# Side-chain swaps in a nanobody against a bacterial ester cyclase

The target was a bacterial ester cyclase: MSDRRQLLMDFMEQVWNLGEENAVDRYLADAYVIYHDPGDPWHGKTLGREAFKHRLRTSRAPFRDQRFTIANSVCENDTVAICWTWLGTHVGDLPGFPATGRTIAMSGITFYFFDADDRLTGHWQAVDRLGVMMQLRA

The starting nanobody, numbered sequentially along its chain: EVQLVESGGGLVQPGRSLTLSCAASGSSSASFLMGWYRQAPGKQRELVAAIDGDKTGYADSVKGRFTISRDNAKNSIYLQMNSLRPEDTALYYCARILVGGAVIVYWGQGTQVTVSS

Here is the predicted structure of the unmutated complex.
């Protein structure tokens, strides 16, 4: 039995923190379901690996030095749940929000699901999106 | 894909009230982050108020005077603006902001609010 907690930590580092798109193929199953992520453009959708890479690229583009930090995690059966914080420097223009050079902070809780082959099959996530919006004002 | 239509703007005297409305059309889902921004001539757009589910946030300049609310059945948000001041004169924009894998912003065309004595 692989340590699914460690697999998730490696996934977060390689894919999300380092932006290594080729690593997506190592961690994801063929289909990845975003069961719950209100306010995410892909909420409720099923993504193939290439679509997930597009989501990764799009998500990272406005920010530099972005980093997820896992504050705590629990693992049970096919599920790893994490609570995390994220920092990123706002360097890319968003519509109506010219790049500010400020550090934006975000936090959330994500349940990640694995299949029997220890591949990621989806997530359920809640993010403090209002906090992000309030930081984009200045 | 998503269209936002503001209404309720107008010319009012200081101290009066207005209610702005924003109806969203197209694909809809519960619990989207929405809000009101405003832009005075020569200034950048600034947040006025935001709503995400039951949580609300306000710019300091409007706290206690403005109230944001949502009617999920009508896929609409509202901005009740009381005790209007000349400094509130601006083009008011409704926004829907998607934050997750990406940040995507949908803007309405805006509704003008002019407060003059």
């Amino acid at each position: 039995m692989s340590d699914r907690r460690q697999l998730l930590m490696d996934f977060m580092e390689q894919v999300w923190n380092l932006g290594e798109e080729n690593a997506v193929d190592r961690y994801l199953a063929d289909a990845y379901v975003i069961y719950h992520d209100p306010g995410d453009p892909w909420h409720g959708k099923t993504l193939g690996r290439e679509a997930f890479k597009h989501r990764l690229r799009t998500s990272r583009a406005p920010f530099r030095d972005q980093r997820f930090t896992i504050a705590n995690s629990v693992c049970e059966n096919d599920t790893v749940a994490i609570c995390w914080t994220w920092l990123g420097t706002h360097v890319g223009d968003l519509p109506g929000f010219p790049a500010t050079g400020r550090t934006i902070a975000m936090s959330g809780i994500t349940f990640y699901f694995f299949d029997a082959d220890d591949r990621l099959t989806g997530h359920w996530q809640a993010v403090d999106r209002l906090g992000v919006m309030m930081q984009l004002r200045a | 894909e998503v269209q936002l239509v503001e209404s309720g703007g107008g010319l009012v005297q200081p101290g009066r009230s207005l209610t702005l409305s924003c109806a969203a059309s197209g694909s809809s889902s519960a619990s989207f982050l929405m809000g009101w921004y405003r832009q005075a001539p020569g200034k950048q757009r600034e947040l006025v108020a935001a709503i995400d589910g039951d949580k609300t946030g306000y710019a300091d300049s409007v706290k206690g005077r403005f109230t944001i609310s949502r009617d999920n059945a009508k896929n609409s948000i509202y901005l009740q603006m009381n005790s209007l001041r000349p400094e509130d004169t601006a083009l008011y924009y409704c926004a829907r902001i998607l934050v997750g894998g990406a940040v995507i912003v949908y803007w309405g065309q805006g509704t003008q609010v002019t407060v003059s004595s």

Every structure and every verdict on binding came from prediction, not measurement.

## 1. V105E

Our first swap, V105E in CDR3, was predicted to impair binding. The binder's Val105 had rested against target Phe97, and with glutamate there, no reliable complex emerged. A charge was probably a poor partner for that aromatic ring. The starting design remained the reference, our best so far.

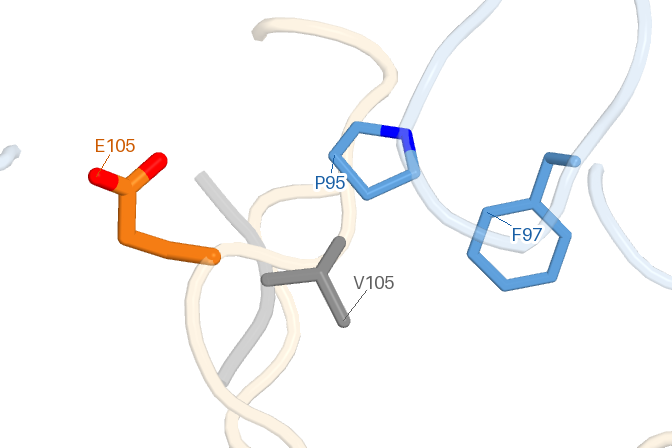
V105E laid onto the reference pose near target Pro95 and Phe97, with the old side chain gray, the new one orange and target residues blue. Each close-up shows one of several predicted models, with close polar atoms joined by dashes; the discussion ignores those that don't recur across predictions.

## 2. L33F + L98T + G100Y

For L33F + L98T + G100Y, the predicted effect was negative. In the reference, CDR1's Leu33 lay against target Arg129, Leu130 and Met133. In CDR3, Leu98 met target Gly39 and Pro41, while Gly100 only grazed the surface.

The mutant could not be placed with confidence. The new rings may have crowded the interface, or threonine may have covered too little, but we could not separate these effects.

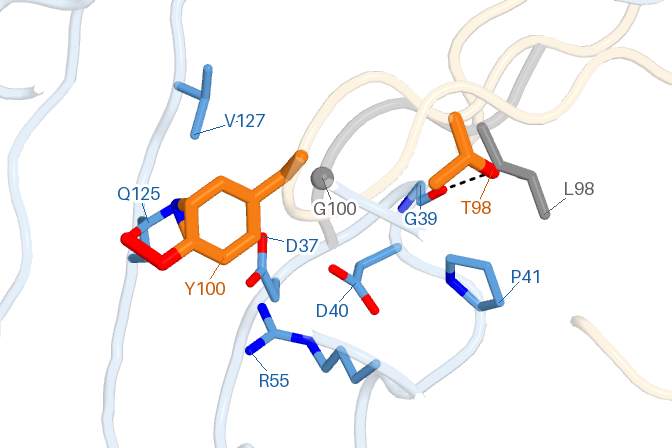
G100Y and L98T, with target residues including Gly39, Asp40 and Pro41.

## 3. K55R + V99I

K55R + V99I was predicted to improve binding greatly. In CDR2, Lys55 had hardly reached target Asp128 and Leu130, whereas arginine formed a salt bridge with the first and leaned on the second. In CDR3, Ile99 kept valine's backbone hydrogen bonds to target Gly39 and Arg129, while its packing moved from Arg129 and Val132 to Met133.

Either the charge pair or the larger hydrophobic side chain could have helped, and neighbouring contacts shifted too. Both swaps went into the new reference.

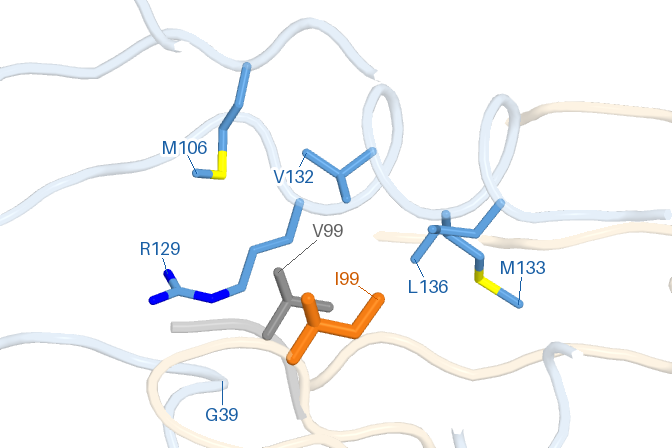
V99I among target Gly39, Arg129, Val132 and Met133.

## 4. G101I

G101I was predicted to be severely damaging. Consider what this CDR3 glycine had been doing: its backbone hydrogen-bonded to target Asp40, Thr58 and Ser59. With isoleucine, no dependable pose was found. Glycine needs little room and can adopt unusual backbone angles, and this close approach plausibly required one or both properties.

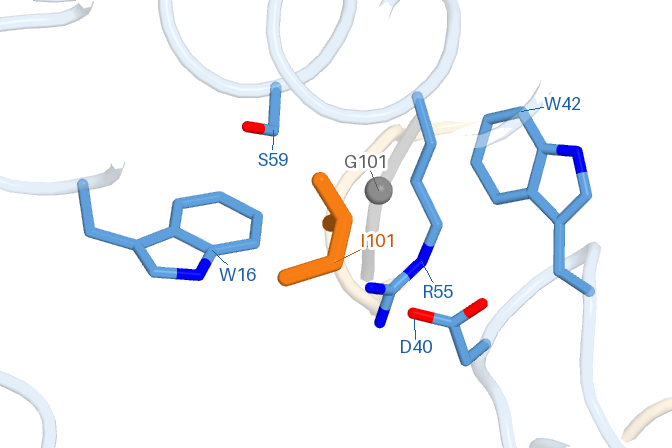
G101I beside target Trp16, Asp40, Trp42, Arg55 and Ser59.

## 5. V103Y

The predicted effect of V103Y was positive. In CDR3, Val103 had touched target Leu94, Pro95 and Phe97. Tyrosine kept Leu94, reached Ser59, Pro62 and Phe63, and hydrogen-bonded to the Ser59 backbone. The binder's Gly100 also gained a backbone hydrogen bond to that serine.

A ring tipped with a hydroxyl seemed to suit this hydrophobic patch and its polar edge. The mutant became the reference.

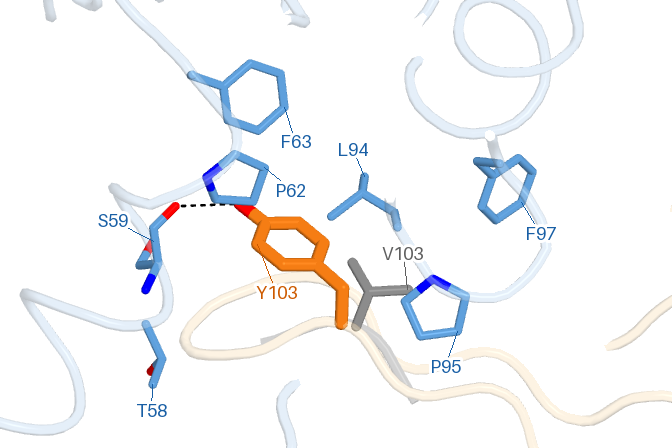
V103Y with target Ser59, Pro62, Phe63 and Leu94.

## 6. F32K + R55Q + Y103V

Together, F32K + R55Q + Y103V were predicted to be advantageous. Yet each position gave something up. In CDR1, Lys32 lost phenylalanine's contact with target Pro38. The binder's Gln55 lost the salt bridge to target Asp128, and its restored Val103 touched only target Leu94.

Elsewhere, binder Arg45 reached target Ala138, binder Val105 regained target Phe97, and binder Trp107 hydrogen-bonded to the backbone of target Pro95. These gains may have compensated, but the contacts did not clearly explain the result. All three swaps were carried into the reference.

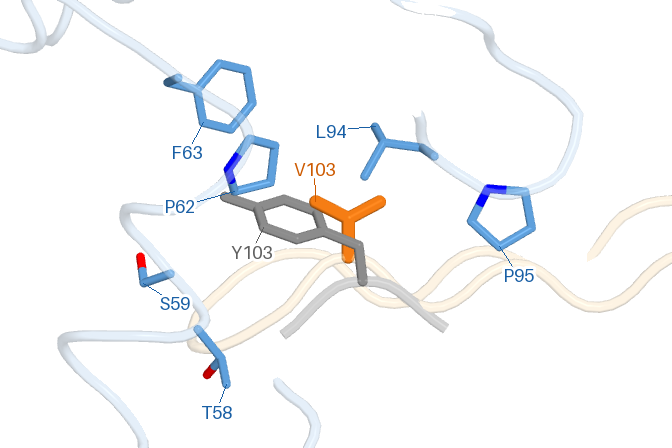
Y103V near target Ser59, Pro62, Phe63 and Leu94.

## 7. I97D + V105T

I97D + V105T was predicted to impair binding sharply. Both swaps sat in CDR3, where Ile97 had covered target Phe97 and Met133, and Val105 had met target Pro95 and Phe97. The mutant had no trustworthy pose. Burying charged or polar groups against this greasy surface was probably costly, although neither swap was tested alone.

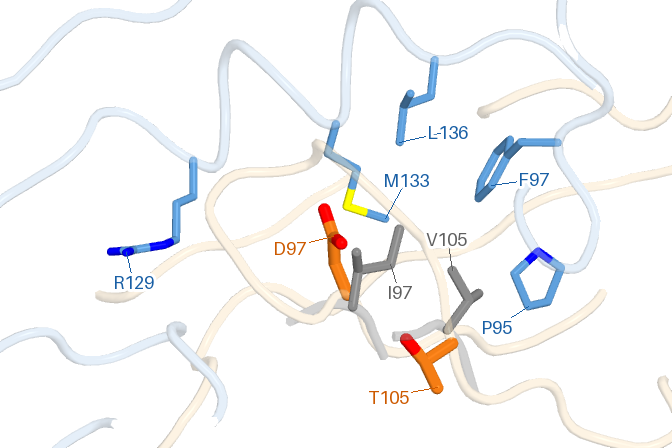
V105T and I97D laid onto the reference pose, by target Pro95, Phe97 and Met133.

## 8. M34W + G101D

With M34W + G101D, the predicted effect was strongly negative. CDR1's Met34 had merely brushed target Met133, while the binder's Gly101 had bonded to target Asp40, Thr58 and Ser59. No convincing complex remained. Losing glycine might have been enough, especially for an acid next to target Asp40, but tryptophan could also have disturbed the nanobody's core.

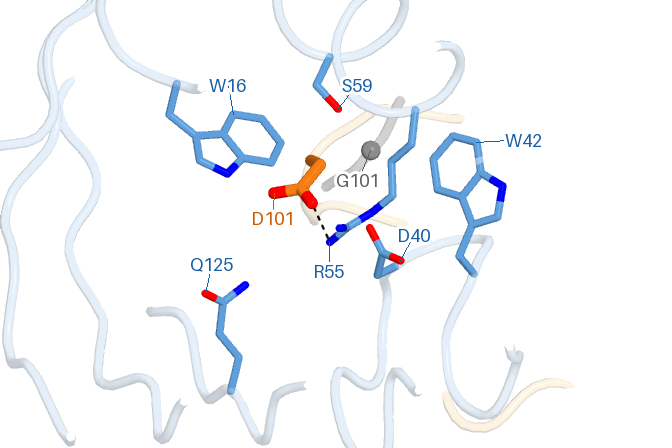
G101D amid target Asp40, Trp42, Arg55 and Ser59.

## 9. I51V + G100L + A102K

The mutant I51V + G100L + A102K was predicted to be highly damaging to binding. CDR2's Ile51 had made only glancing contact with target Leu130. In CDR3, the Gly100 backbone had bonded to target Ser59, and Ala102 had sat against target Trp42.

Without a reliable new pose, we could only infer that long side chains on either side of Gly101 fitted this stretch of the loop poorly.

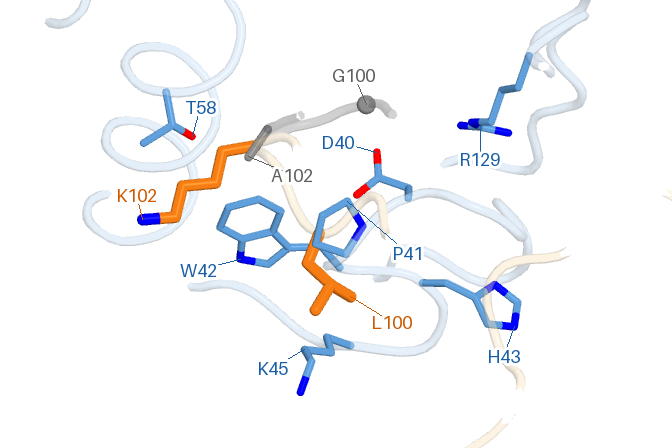
G100L and A102K superimposed on the reference pose, near target Asp40, Trp42 and Thr58.

## 10. D52Y + G101S

D52Y + G101S had a strongly negative predicted effect. Position 52 in CDR2 stayed at the fringe of the interface. The binder's Ser101 kept backbone bonds to target Asp40 and Ser59 and added side-chain bonds to target Asp40 and Arg55, but lost Thr58.

Farther away, binder Leu33 let go of target Arg129 and Leu130, and binder Tyr37 moved from target Phe97 to Gly96. Accommodating serine may have shifted the nanobody, though Tyr52 could have contributed.

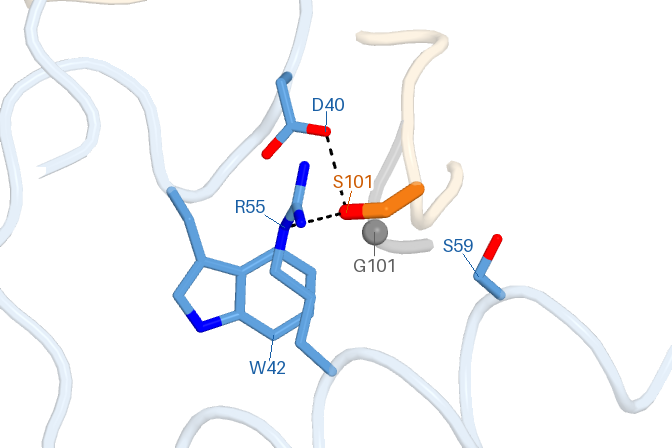
G101S with target Asp40, Trp42, Arg55 and Ser59.

## 11. G101A

G101A was predicted to impair binding severely. Alanine gained contact with target Trp42 and Arg55, but glycine's bond to Thr58 disappeared. Binder Tyr37 also lost target Phe97 and Met133, and binder Leu33 lost target Leu130.

Here the only difference was a methyl group. That suggested the loop could not take even the smallest addition at this position without unsettling packing elsewhere.

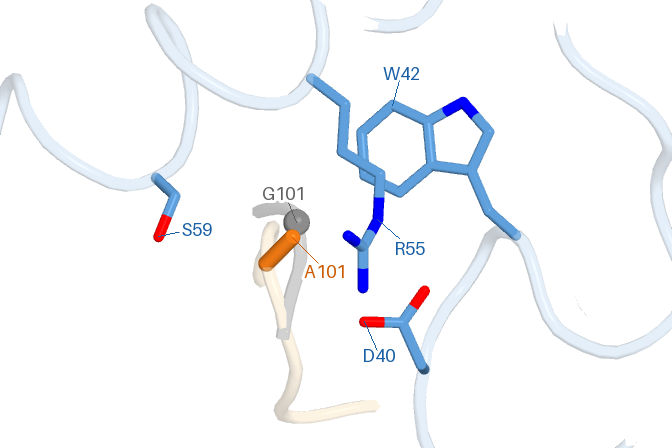
G101A facing target Asp40, Trp42, Arg55 and Ser59.

## 12. I97R + V103I + I104E

The combination I97R + V103I + I104E was predicted to be very damaging. These CDR3 positions had all made nonpolar contacts: Ile97 with target Phe97 and Met133, Val103 with target Leu94, and Ile104 with target Pro41. The mutant's placement was uncertain. The new charges were the likelier cause, since shedding water against such surfaces is expensive for them.

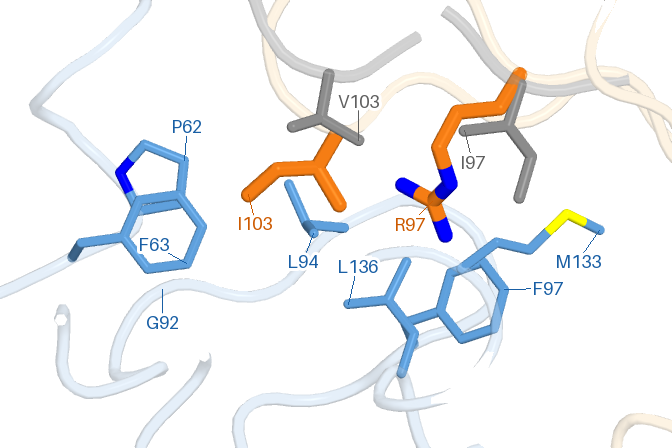
I97R and V103I laid onto the reference pose, near target Phe63, Leu94, Phe97 and Met133.

## 13. V103I

On its own, V103I was predicted to be tolerated, with essentially no change. Isoleucine kept valine's contact with target Leu94 and added Phe63, while binder Val105 lost target Pro95. This pointed further toward the charged swaps as the trouble in the previous mutant. The reference kept its valine.

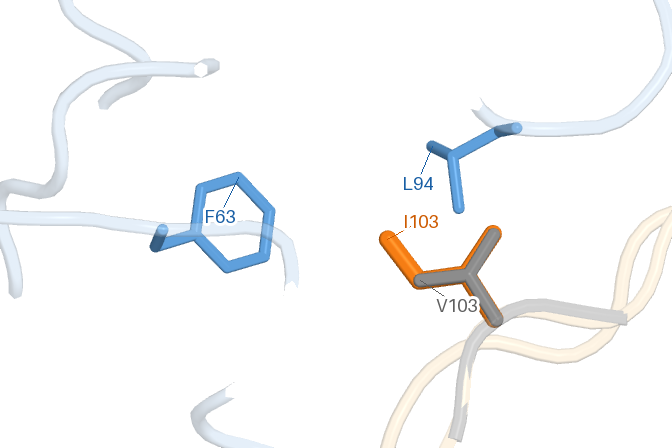
V103I beside target Phe63 and Leu94.

## 14. G101H

For G101H, the predicted effect was heavily negative. Histidine reached target Trp16 and Phe68 and hydrogen-bonded to target Arg55 and Gln125. However, glycine's bond to Thr58 and its backbone-to-backbone pairing with Ser59 were gone, as was the bond from binder Gly100 to that serine. Once again, backbone geometry appeared to matter more than added side-chain contacts.

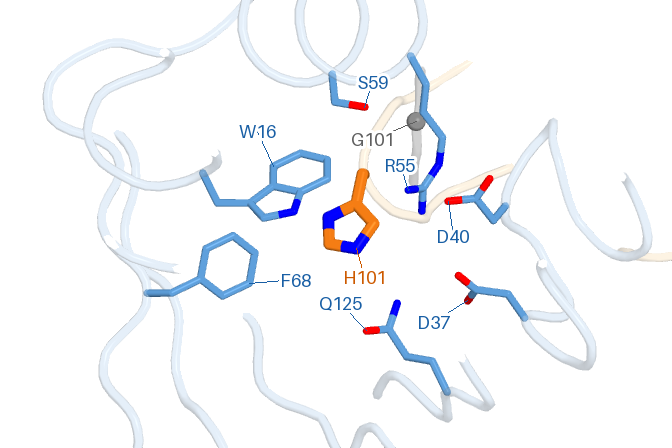
G101H among target Trp16, Asp40, Arg55, Ser59, Phe68 and Gln125.

## 15. S31H + Q55M

S31H + Q55M was predicted to impair binding greatly. CDR1's Ser31 had skimmed target Gly39, and histidine found no lasting partner. The binder's Met55, like glutamine before it, scarcely met target Leu130.

Elsewhere, binder Tyr37 lost target Phe97, while binder Leu47 gained target Met133 and Arg137, among other shifts. The contacts did not account for so large a change.

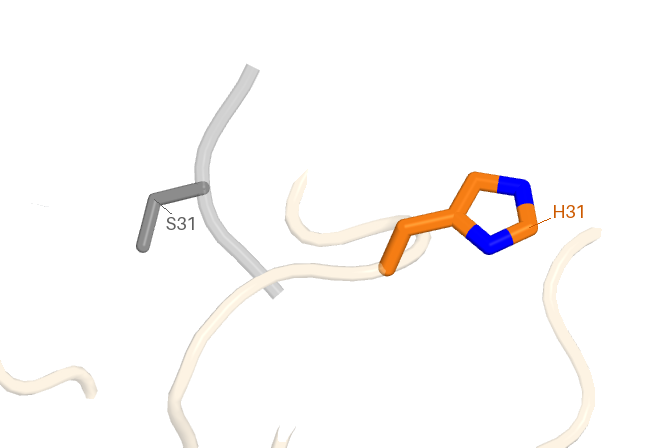
S31H with the earlier binder laid onto the new pose, and no target residue close enough to draw.

## What the predictions favored

The best design overall was mutant 6, which differed from the start by F32K + K55Q + V99I and was predicted to bind far better.

Its sequence: EVQLVESGGGLVQPGRSLTLSCAASGSSSASKLMGWYRQAPGKQRELVAAIDGDQTGYADSVKGRFTISRDNAKNSIYLQMNSLRPEDTALYYCARILIGGAVIVYWGQGTQVTVSS

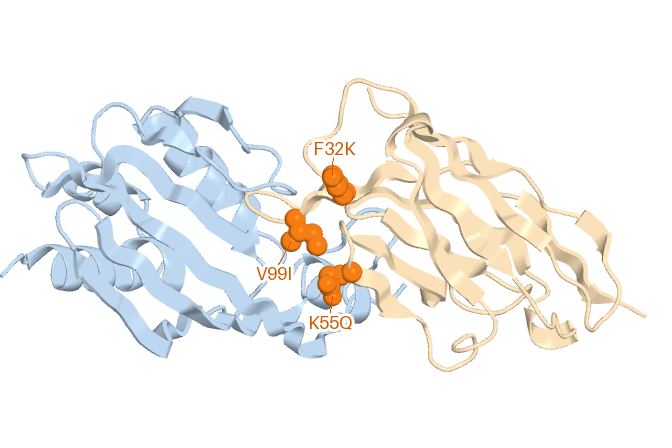
The whole final complex, with the target pale blue, the binder pale orange, and the F32K, K55Q and V99I side chains as orange spheres.

So what did this target want? Above all, the predictions favored a CDR3 whose backbone came close to the surface, with positions 99 to 101 hydrogen-bonding to target Gly39, Asp40, Thr58, Ser59 and Arg129. That meant glycine at 101 and probably small residues at 100 and 102.

Around that loop, they favored hydrophobic side chains. Binder Leu33, Tyr37, Ile97, Ile99, Val105 and Trp107 covered the target's surface around Phe97 and Met133, while binder Leu98 and Ile104 met target Pro41. Binder position 103 was more permissive: isoleucine matched valine, and tyrosine beat it in an earlier background. The salt bridge from binder position 55 was absent from the best design.

What the predictions disfavored was charge against the hydrophobic patch, as at binder position 105 and probably 97, and every replacement tried for Gly101, even those that made new contacts.